# Substitutions in a nanobody against YjbR

The target is the YjbR protein from Thermomonosporaceae, or possibly one domain of it. The site is mostly strands and loops, with a small helical contribution.

Target sequence: MVSDRRVGYLEALERELDTRGLVARVVRTRSGPAFLRVVNPEAASLAEDVTCAPVPETADHYFWWSWGERMHRVDDVGGAALKLAHVLQPLGGAGAAPGGREHSAAS

Starting nanobody (VHH): QLQLVESGGGLVQAGGSMRLSCAASGSSDYYSNGWHRQAPGKQRELVAAIFFESTYYDDSVKGRFTISRDNTKNTVYLQMNSLKVEDTAVYYCARVYFSEGVKIYWGQGTQVTVSS

Here is the predicted structure of the unmutated complex.
């Protein structure tokens, strides 16, 4: 059982993102691994969910984009945070595209 | 082993609409769901993806395509509106399985042909 290790990596990224002005929260799920929800508070429609999982055929863990692309190695949270900051910027049609997304009103 | 079955493709006129479905069998683990497309002579490209509340769309389809998921049916949909001839491609659903090892499962593909 290695779910705590994966949560630990997400928590490290959470702390790094906090120092950079992004709002992040580890979300635990009922039936799957936890993920990190990241929001740019200055562009509230821009958000991303990051997972942590090992690559196929090795034990090396990476952070993964919500669309299934490998993002960054977990031992460099600073680099991962920079990629998230870049993607969640409103400038130039950010890489994470919130178009077509439906959200319920905040409860 | 996860099995993915696409349906809903076919021939449609430019400006028309079509909905693709991807039904899954097997696994109860959660995953990222995506639609990719491959036009003749081109590389396969990600079109849209959904993971919990996060969605992603390629710039070429924003505002025209909508991805959604019905968890009770374990099915993912791609609603395609205002279709253009350049949307002609084989569309593949994919699921990325985030467990002890990342695995990507692909469907067999469904042809979408948009005529002018």
């Amino acid at each position: 059982m290695v779910s705590d290790r994966r949560v630990g990596y997400l928590e490290a990224l959470e702390r790094e993102l906090d120092t950079r002005g992004l709002v992040a929260r580890v979300v635990r799920t009922r039936s799957g691994p936890a993920f990190l929800r990241v929001v740019n508070p200055e562009a509230a429609s821009l958000a991303e969910d990051v997972t942590c999982a090992p690559v196929p055929e090795t034990a090396d863990h990476y952070f993964w984009w919500s669309w299934g692309e490998r993002m960054h190695r977990v031992d460099d949270v600073g680099g991962a945070a920079l990629k998230l900051a870049h993607v969640l910027q409103p400038l130039g049609g950010a890489g994470a595209a919130p178009g077509g997304r439906e959200h319920s009103a905040a409860s | 082993q996860l099995q993915l079955v696409e349906s809903g493709g076919g021939l449609v006129q430019a400006g028309g609409s079509m909905r693709l479905s991807c039904a899954a069998s097997g696994s109860s683990d959660y995953y990222s769901n995506g639609w990719h497309r491959q036009a003749p002579g081109k590389q396969r490209e990600l079109v849209a993806a959904i993971f919990f509340e996060s969605t992603y769309y390629d710039d070429s389809v924003k505002g025209r395509f909508t991805i959604s998921r019905d968890n009770t049916k374990n099915t993912v949909y791609l609603q395609m509106n205002s279709l253009k001839v350049e949307d002609t491609a084989v569309y593949y659903c994919a699921r990325v399985y985030f467990s002890e090892g990342v695995k990507i499962y692909w469907g067999q593909g469904t042809q979408v042909t948009v005529s002018s």

All structures and outcomes here are computed predictions, untested by experiment. Numbering is sequential along each chain, not by an antibody scheme. Every substitution is in the binder, and each trial modifies and is compared with the baseline, the best design so far.

## Trial 1: S54T

Ser54 in CDR2 hydrogen-bonds to the side chain and backbone of target Asp49. What does an added methyl group do?

Prediction: The modelled interface improves, and S54T joins the baseline. Thr54 keeps the side-chain bond and packing but loses the backbone bond. Its branching may steady the local conformation.

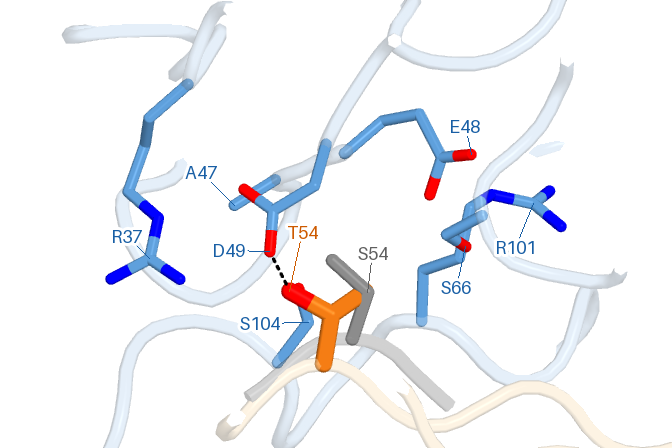
S54T near target Asp49, with the old side chain gray, the new one orange and target residues blue. In every panel, a dashed line is a polar contact in that particular model; the text counts only contacts that most of the models share.

## Trial 2: F52G + E53L + V102L

Binder Phe52 rests on target Phe35, and Glu53 grazes target Arg37 and the C-terminal loop. In CDR3, Val102 meets target Trp64 and shares a backbone hydrogen bond with target Pro54. How do the replacements fare?

Prediction: They are computed to be strongly unfavorable, yielding no reliable binding geometry. Losing the aromatic ring is a plausible cause, though the effects cannot be separated.

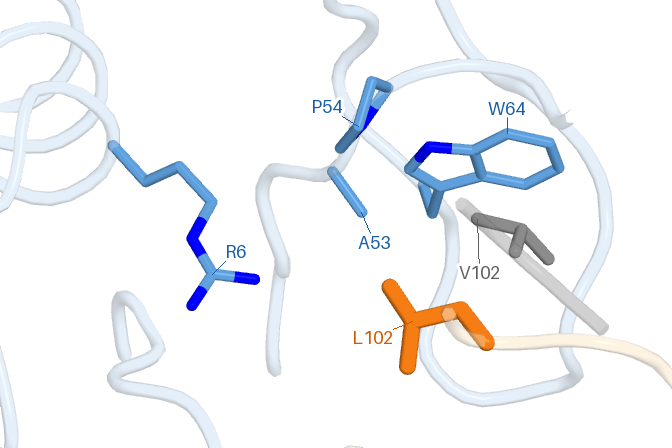
V102L superimposed on the baseline pose, beside target Pro54 and Trp64.

## Trial 3: S32T + V96Q + S99D

Ser32 in CDR1 hydrogen-bonds to the backbone of target Ser66. In CDR3, Val96 touches target Gly68, and the Ser99 backbone bonds to target Arg6. What follows from changing all three?

Prediction: The set is predicted to be beneficial and is carried forward. Those contacts persist, while Thr32 adds packing against target Trp67 and Gln96 bonds to the backbone of target Gly68. Either addition could help, as could negative charge near target Arg6.

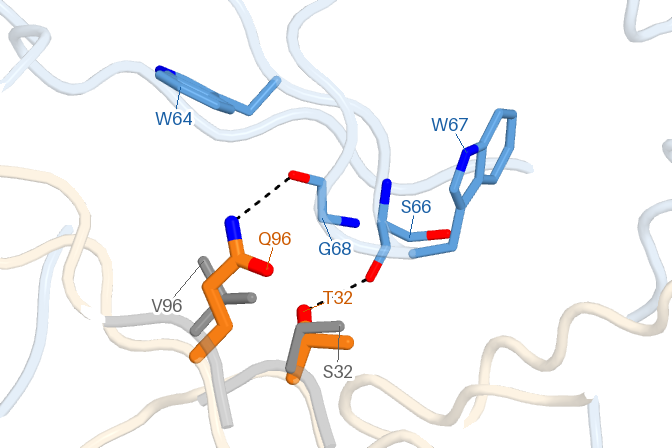
S32T + V96Q with target Ser66, Trp67 and Gly68.

## Trial 4: E100D

Glu100 in CDR3 only brushes target Pro54. Does shortening it matter?

Prediction: Predicted binding is essentially unchanged, so Glu100 stays. Asp100 lightly contacts target Val2, Arg6 and Pro54, suggesting that either acid fits this peripheral position.

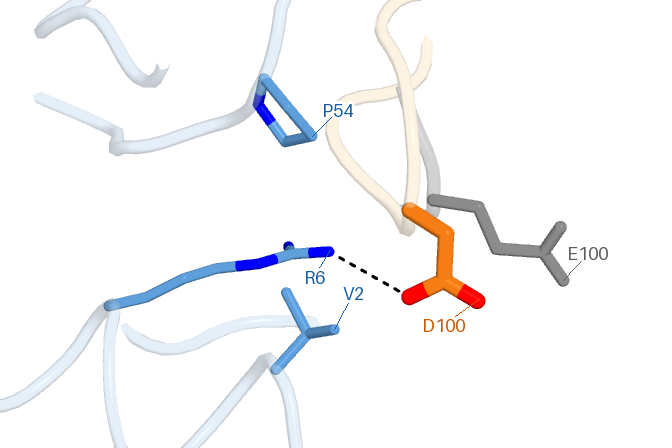
E100D near target Val2, Arg6 and Pro54.

## Trial 5: D29L + F51Y + Y56F

Asp29 in CDR1 skims target Ser31. In CDR2, Phe51 sits among target Phe35, Asp49, Thr51 and Ser66, while Tyr56 meets target Trp67. What happens when a charge goes and the rings trade a hydroxyl?

Prediction: The modelled interface deteriorates sharply, and the nanobody cannot be placed reliably. The new hydroxyl may crowd the surroundings of position 51, but the other substitutions could also contribute.

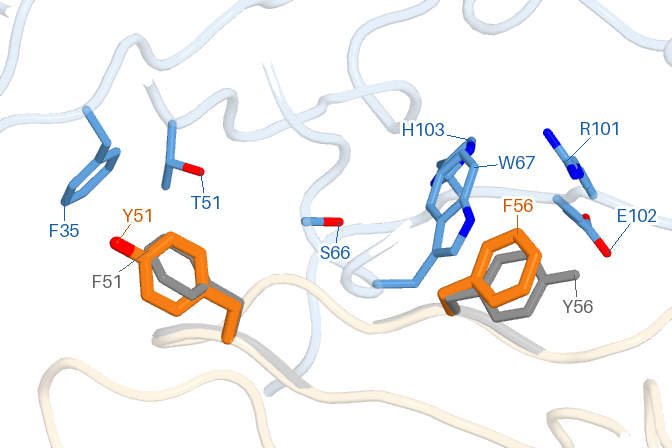
F51Y + Y56F overlaid on the baseline pose, with target Phe35, Thr51, Ser66 and Trp67.

## Trial 6: F51M + Y56K

Binder Phe51 and Tyr56 lie against target Phe35 and Trp67, respectively. How do flexible chains compare with these rings?

Prediction: The pair is predicted to weaken binding greatly. Met51 retains target Thr51 and Ser66 but loses Phe35 and Asp49, while Lys56 still reaches target Trp67. Narrow chains probably cover this surface less well.

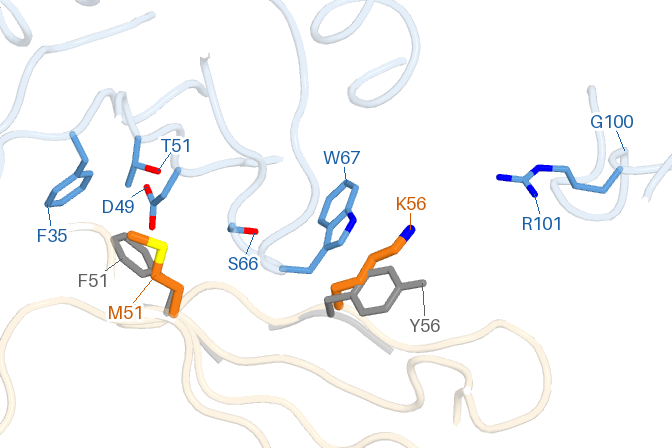
F51M + Y56K among target Phe35, Asp49, Thr51, Ser66 and Trp67.

## Trial 7: T54S + D58R + V102Y

Binder Thr54 bonds to target Asp49, Asp58 has no persistent partner, and Val102 contacts target Pro54 and Trp64. What comes of a reversion, a charge reversal and a larger side chain?

Prediction: Predicted binding is much reduced. Ser54 keeps the bond, Arg58 remains unengaged, and Tyr102 adds contact with target Pro56, so the contacts do not explain the decline. Undoing trial 1 probably contributes, and tyrosine may be too bulky.

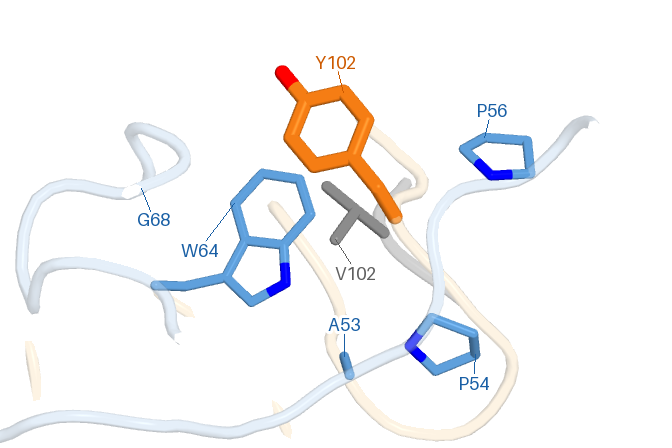
V102Y beside target Pro54, Pro56 and Trp64.

## Trial 8: Y30T + G101M

Tyr30 in CDR1 lies along target Thr29, Ser31 and Gly32, while Gly101 in CDR3 scarcely reaches target Pro54. What if one shrinks and the other grows?

Prediction: The pair is computed to be highly favorable and enters the baseline. Thr30 hydrogen-bonds to target Thr29 and the Pro33 backbone, packing against target Gly32 and Pro33. Binder Ser27 and Asp29 gain bonds to the same loop, and Met101 covers target Pro54 and Pro56. A better-seated CDR1 and added nonpolar contact may both contribute.

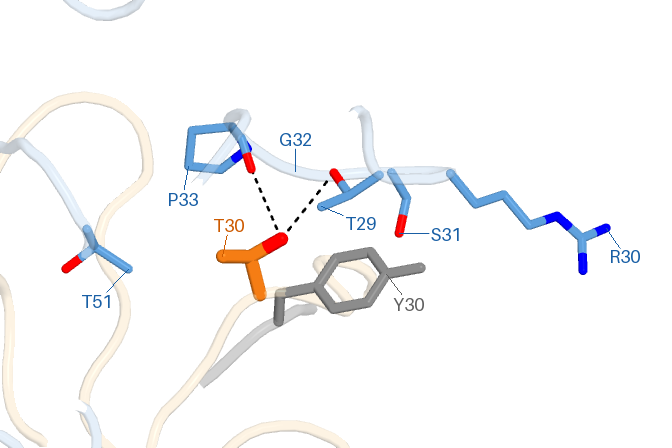
Y30T against the target loop from Thr29 to Pro33.

## Trial 9: E53F

Binder Glu53, salt-bridged to target Arg37 in the starting design, now rests against target Ala106. How does phenylalanine do here?

Prediction: It is predicted to be strongly deleterious. Phe53 still touches target Ala106, so packing offers no explanation. Negative charge near target Arg37 may matter even without a steady salt bridge.

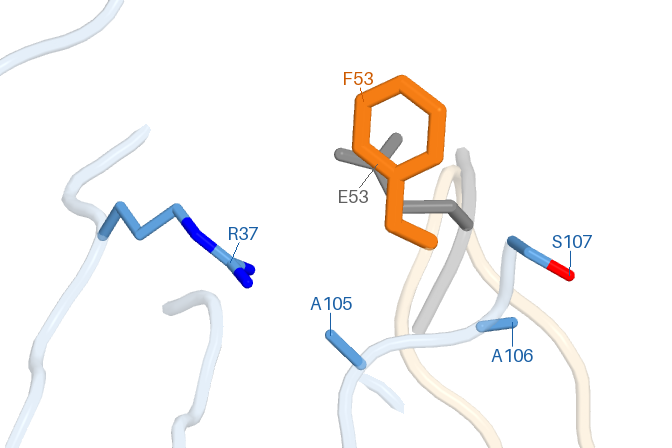
E53F near target Arg37 and Ala106.

## Trial 10: Y57D

Tyr57 in CDR2 makes glancing contact with target Ser104. What does a small acid change?

Prediction: The substitution is predicted to be roughly neutral and is not kept. Asp57 has no lasting contact, which suggests the ring contributes little.

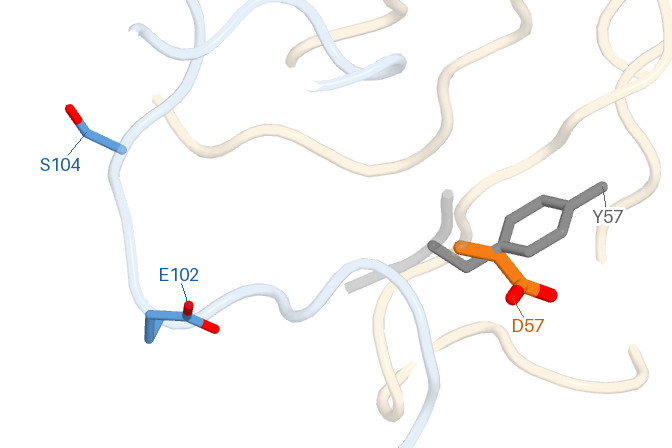
Y57D with target Glu102 and Ser104.

## Trial 11: V102L

Binder Val102 fits against target Ala53 and Trp64, its backbone bonded to target Pro54. Does one more carbon matter?

Prediction: The modelled interface deteriorates. Leu102 keeps the backbone bond and target Trp64 but loses Ala53, while binder Asp29 gains a bond to target Ser31. Valine's compact shape probably suits this strand surface better.

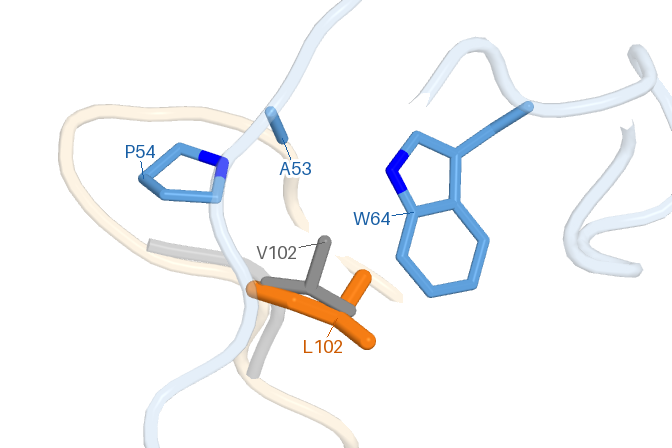
V102L against target Ala53, Pro54 and Trp64.

## Trial 12: Y57R + F98Y + D99Q

Binder Tyr57 grazes target Ser104. In CDR3, Phe98 nestles against target Thr51, Ala53 and Trp64, and both its backbone and that of Asp99 bond to target Arg6. How does the interface respond?

Prediction: Predicted binding is greatly reduced. Arg57 gains a salt bridge to target Glu102, but Tyr98 leaves target Trp64 and bonds to the backbones of target Ala34 and Cys52, while Gln99 meets target Pro33. Their bonds to target Arg6 vanish, along with several CDR1 bonds. The hydroxyl may draw CDR3 out of position, although no trial isolates it.

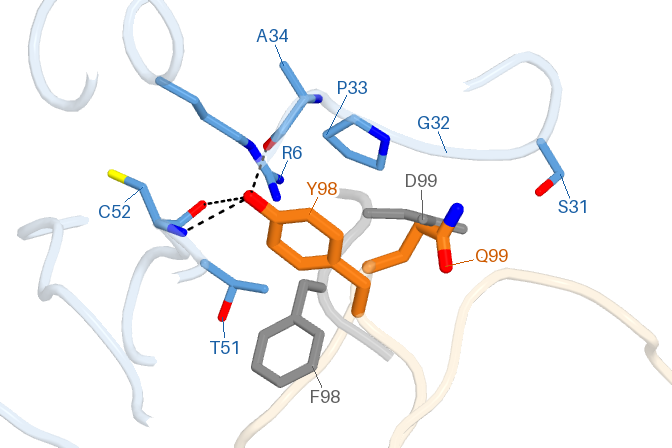
F98Y + D99Q with target Arg6, Pro33, Ala34 and Cys52.

## Trial 13: D99I

Binder Asp99 uses its backbone to bond to target Arg6. Does its side chain matter?

Prediction: Isoleucine is computed to be unfavorable. The bond survives, but binder Asp29 and Thr30 lose some contacts with target Ser31, Gly32 and Pro33. Aspartate may complement the arginine's charge while leaving CDR1 undisturbed.

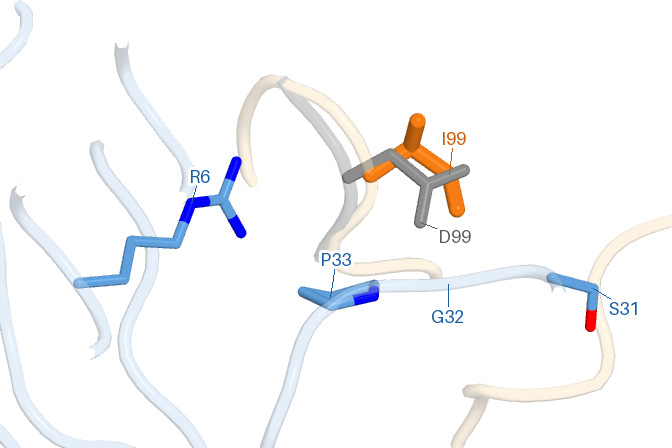
D99I near target Arg6, Ser31, Gly32 and Pro33.

## Trial 14: D29Y + Y57Q + D99F

Binder Asp29 bonds to the backbone of target Arg30, Ser31 and Gly32. Binder Tyr57 skims target Ser104, and Asp99 bonds to target Arg6. What results when both acids become aromatic and the tyrosine becomes glutamine?

Prediction: The combination is predicted to be severely deleterious, leaving no dependable bound arrangement. A large ring at position 29 probably cannot reproduce aspartate's bonds, and losing Asp99 may add to the cost.

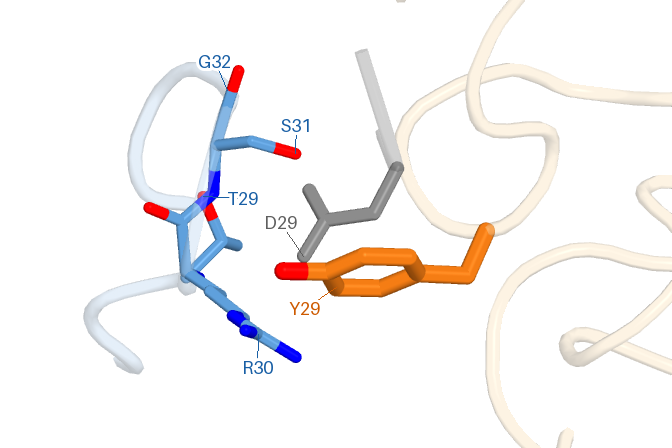
D29Y superimposed on the baseline pose, beside target Arg30, Ser31 and Gly32.

## Trial 15: S27N + S28L + E53I

In CDR1, the Ser27 backbone bonds to target Ser31, and Ser28 brushes the same loop. Binder Glu53 touches target Ala106. What is the combined effect?

Prediction: The modelled interface deteriorates markedly. Asn27 and Leu28 make no stable contact, Ile53 lies against target Arg37, and binder Met101 loses target Pro54. A displaced CDR1 and a missing charge are both plausible causes.

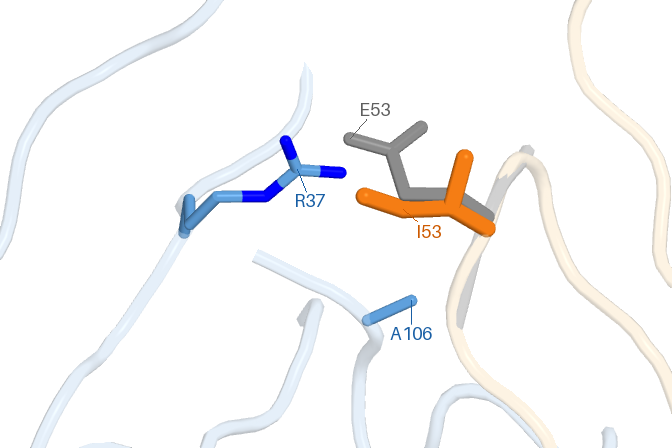
E53I with target Arg37 and Ala106.

## Trial 16: Y56F + Y57E + D99T

Binder Tyr56 leans on target Trp67, Tyr57 just reaches target Ser104, and the Asp99 backbone bonds to target Arg6. How does this variant compare?

Prediction: It is predicted to weaken binding substantially. Phe56 keeps target Trp67 and adds Pro98, Glu57 is unengaged, and Thr99 retains the backbone bond. Binder Ser27 and Asp29, however, lose contacts with target Ser31. This echoes trial 13 and may implicate position 99, though the missing hydroxyl at 56 could also matter.

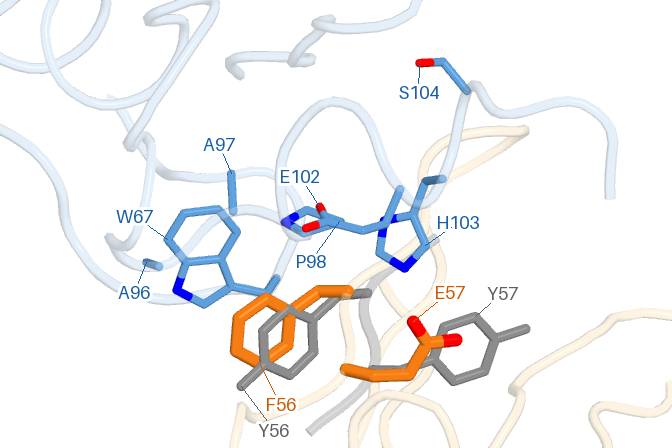
Y56F + Y57E near target Trp67, Pro98 and Ser104.

## The resulting design

The best design is that of trial 8, carrying Y30T + S32T + S54T + V96Q + S99D + G101M. Its predicted binding is greatly improved over the start, and its interface is modelled with confidence.

Final sequence: QLQLVESGGGLVQAGGSMRLSCAASGSSDTYTNGWHRQAPGKQRELVAAIFFETTYYDDSVKGRFTISRDNTKNTVYLQMNSLKVEDTAVYYCARQYFDEMVKIYWGQGTQVTVSS

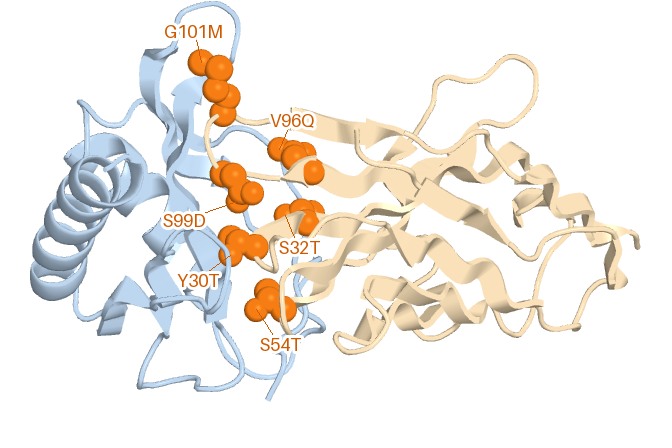
The whole final complex, with the target pale blue, the binder pale orange and substituted side chains as orange spheres.

## What this target wants from a binder

The predictions favor an aromatic core: binder Phe51 and Phe52 on target Phe35, Tyr56 on target Trp67, and Phe98 on target Trp64. Around it, they favor small polar residues at binder positions 29 and 30 for the target's Thr29 to Pro33 loop, Thr32 and Gln96 for backbone hydrogen bonds, and nonpolar Met101 for the target's prolines. These preferences all rest on combined substitutions.

Single substitutions support binder Thr54 beside target Asp49, compact Val102, and acids at 53 and 99, while positions 57 and 100 tolerate aspartate. The predictions disfavor hydrophobic replacements at 53 or 99, extra bulk at 102 and, less certainly, removing core rings or adding hydroxyls at 51 or 98.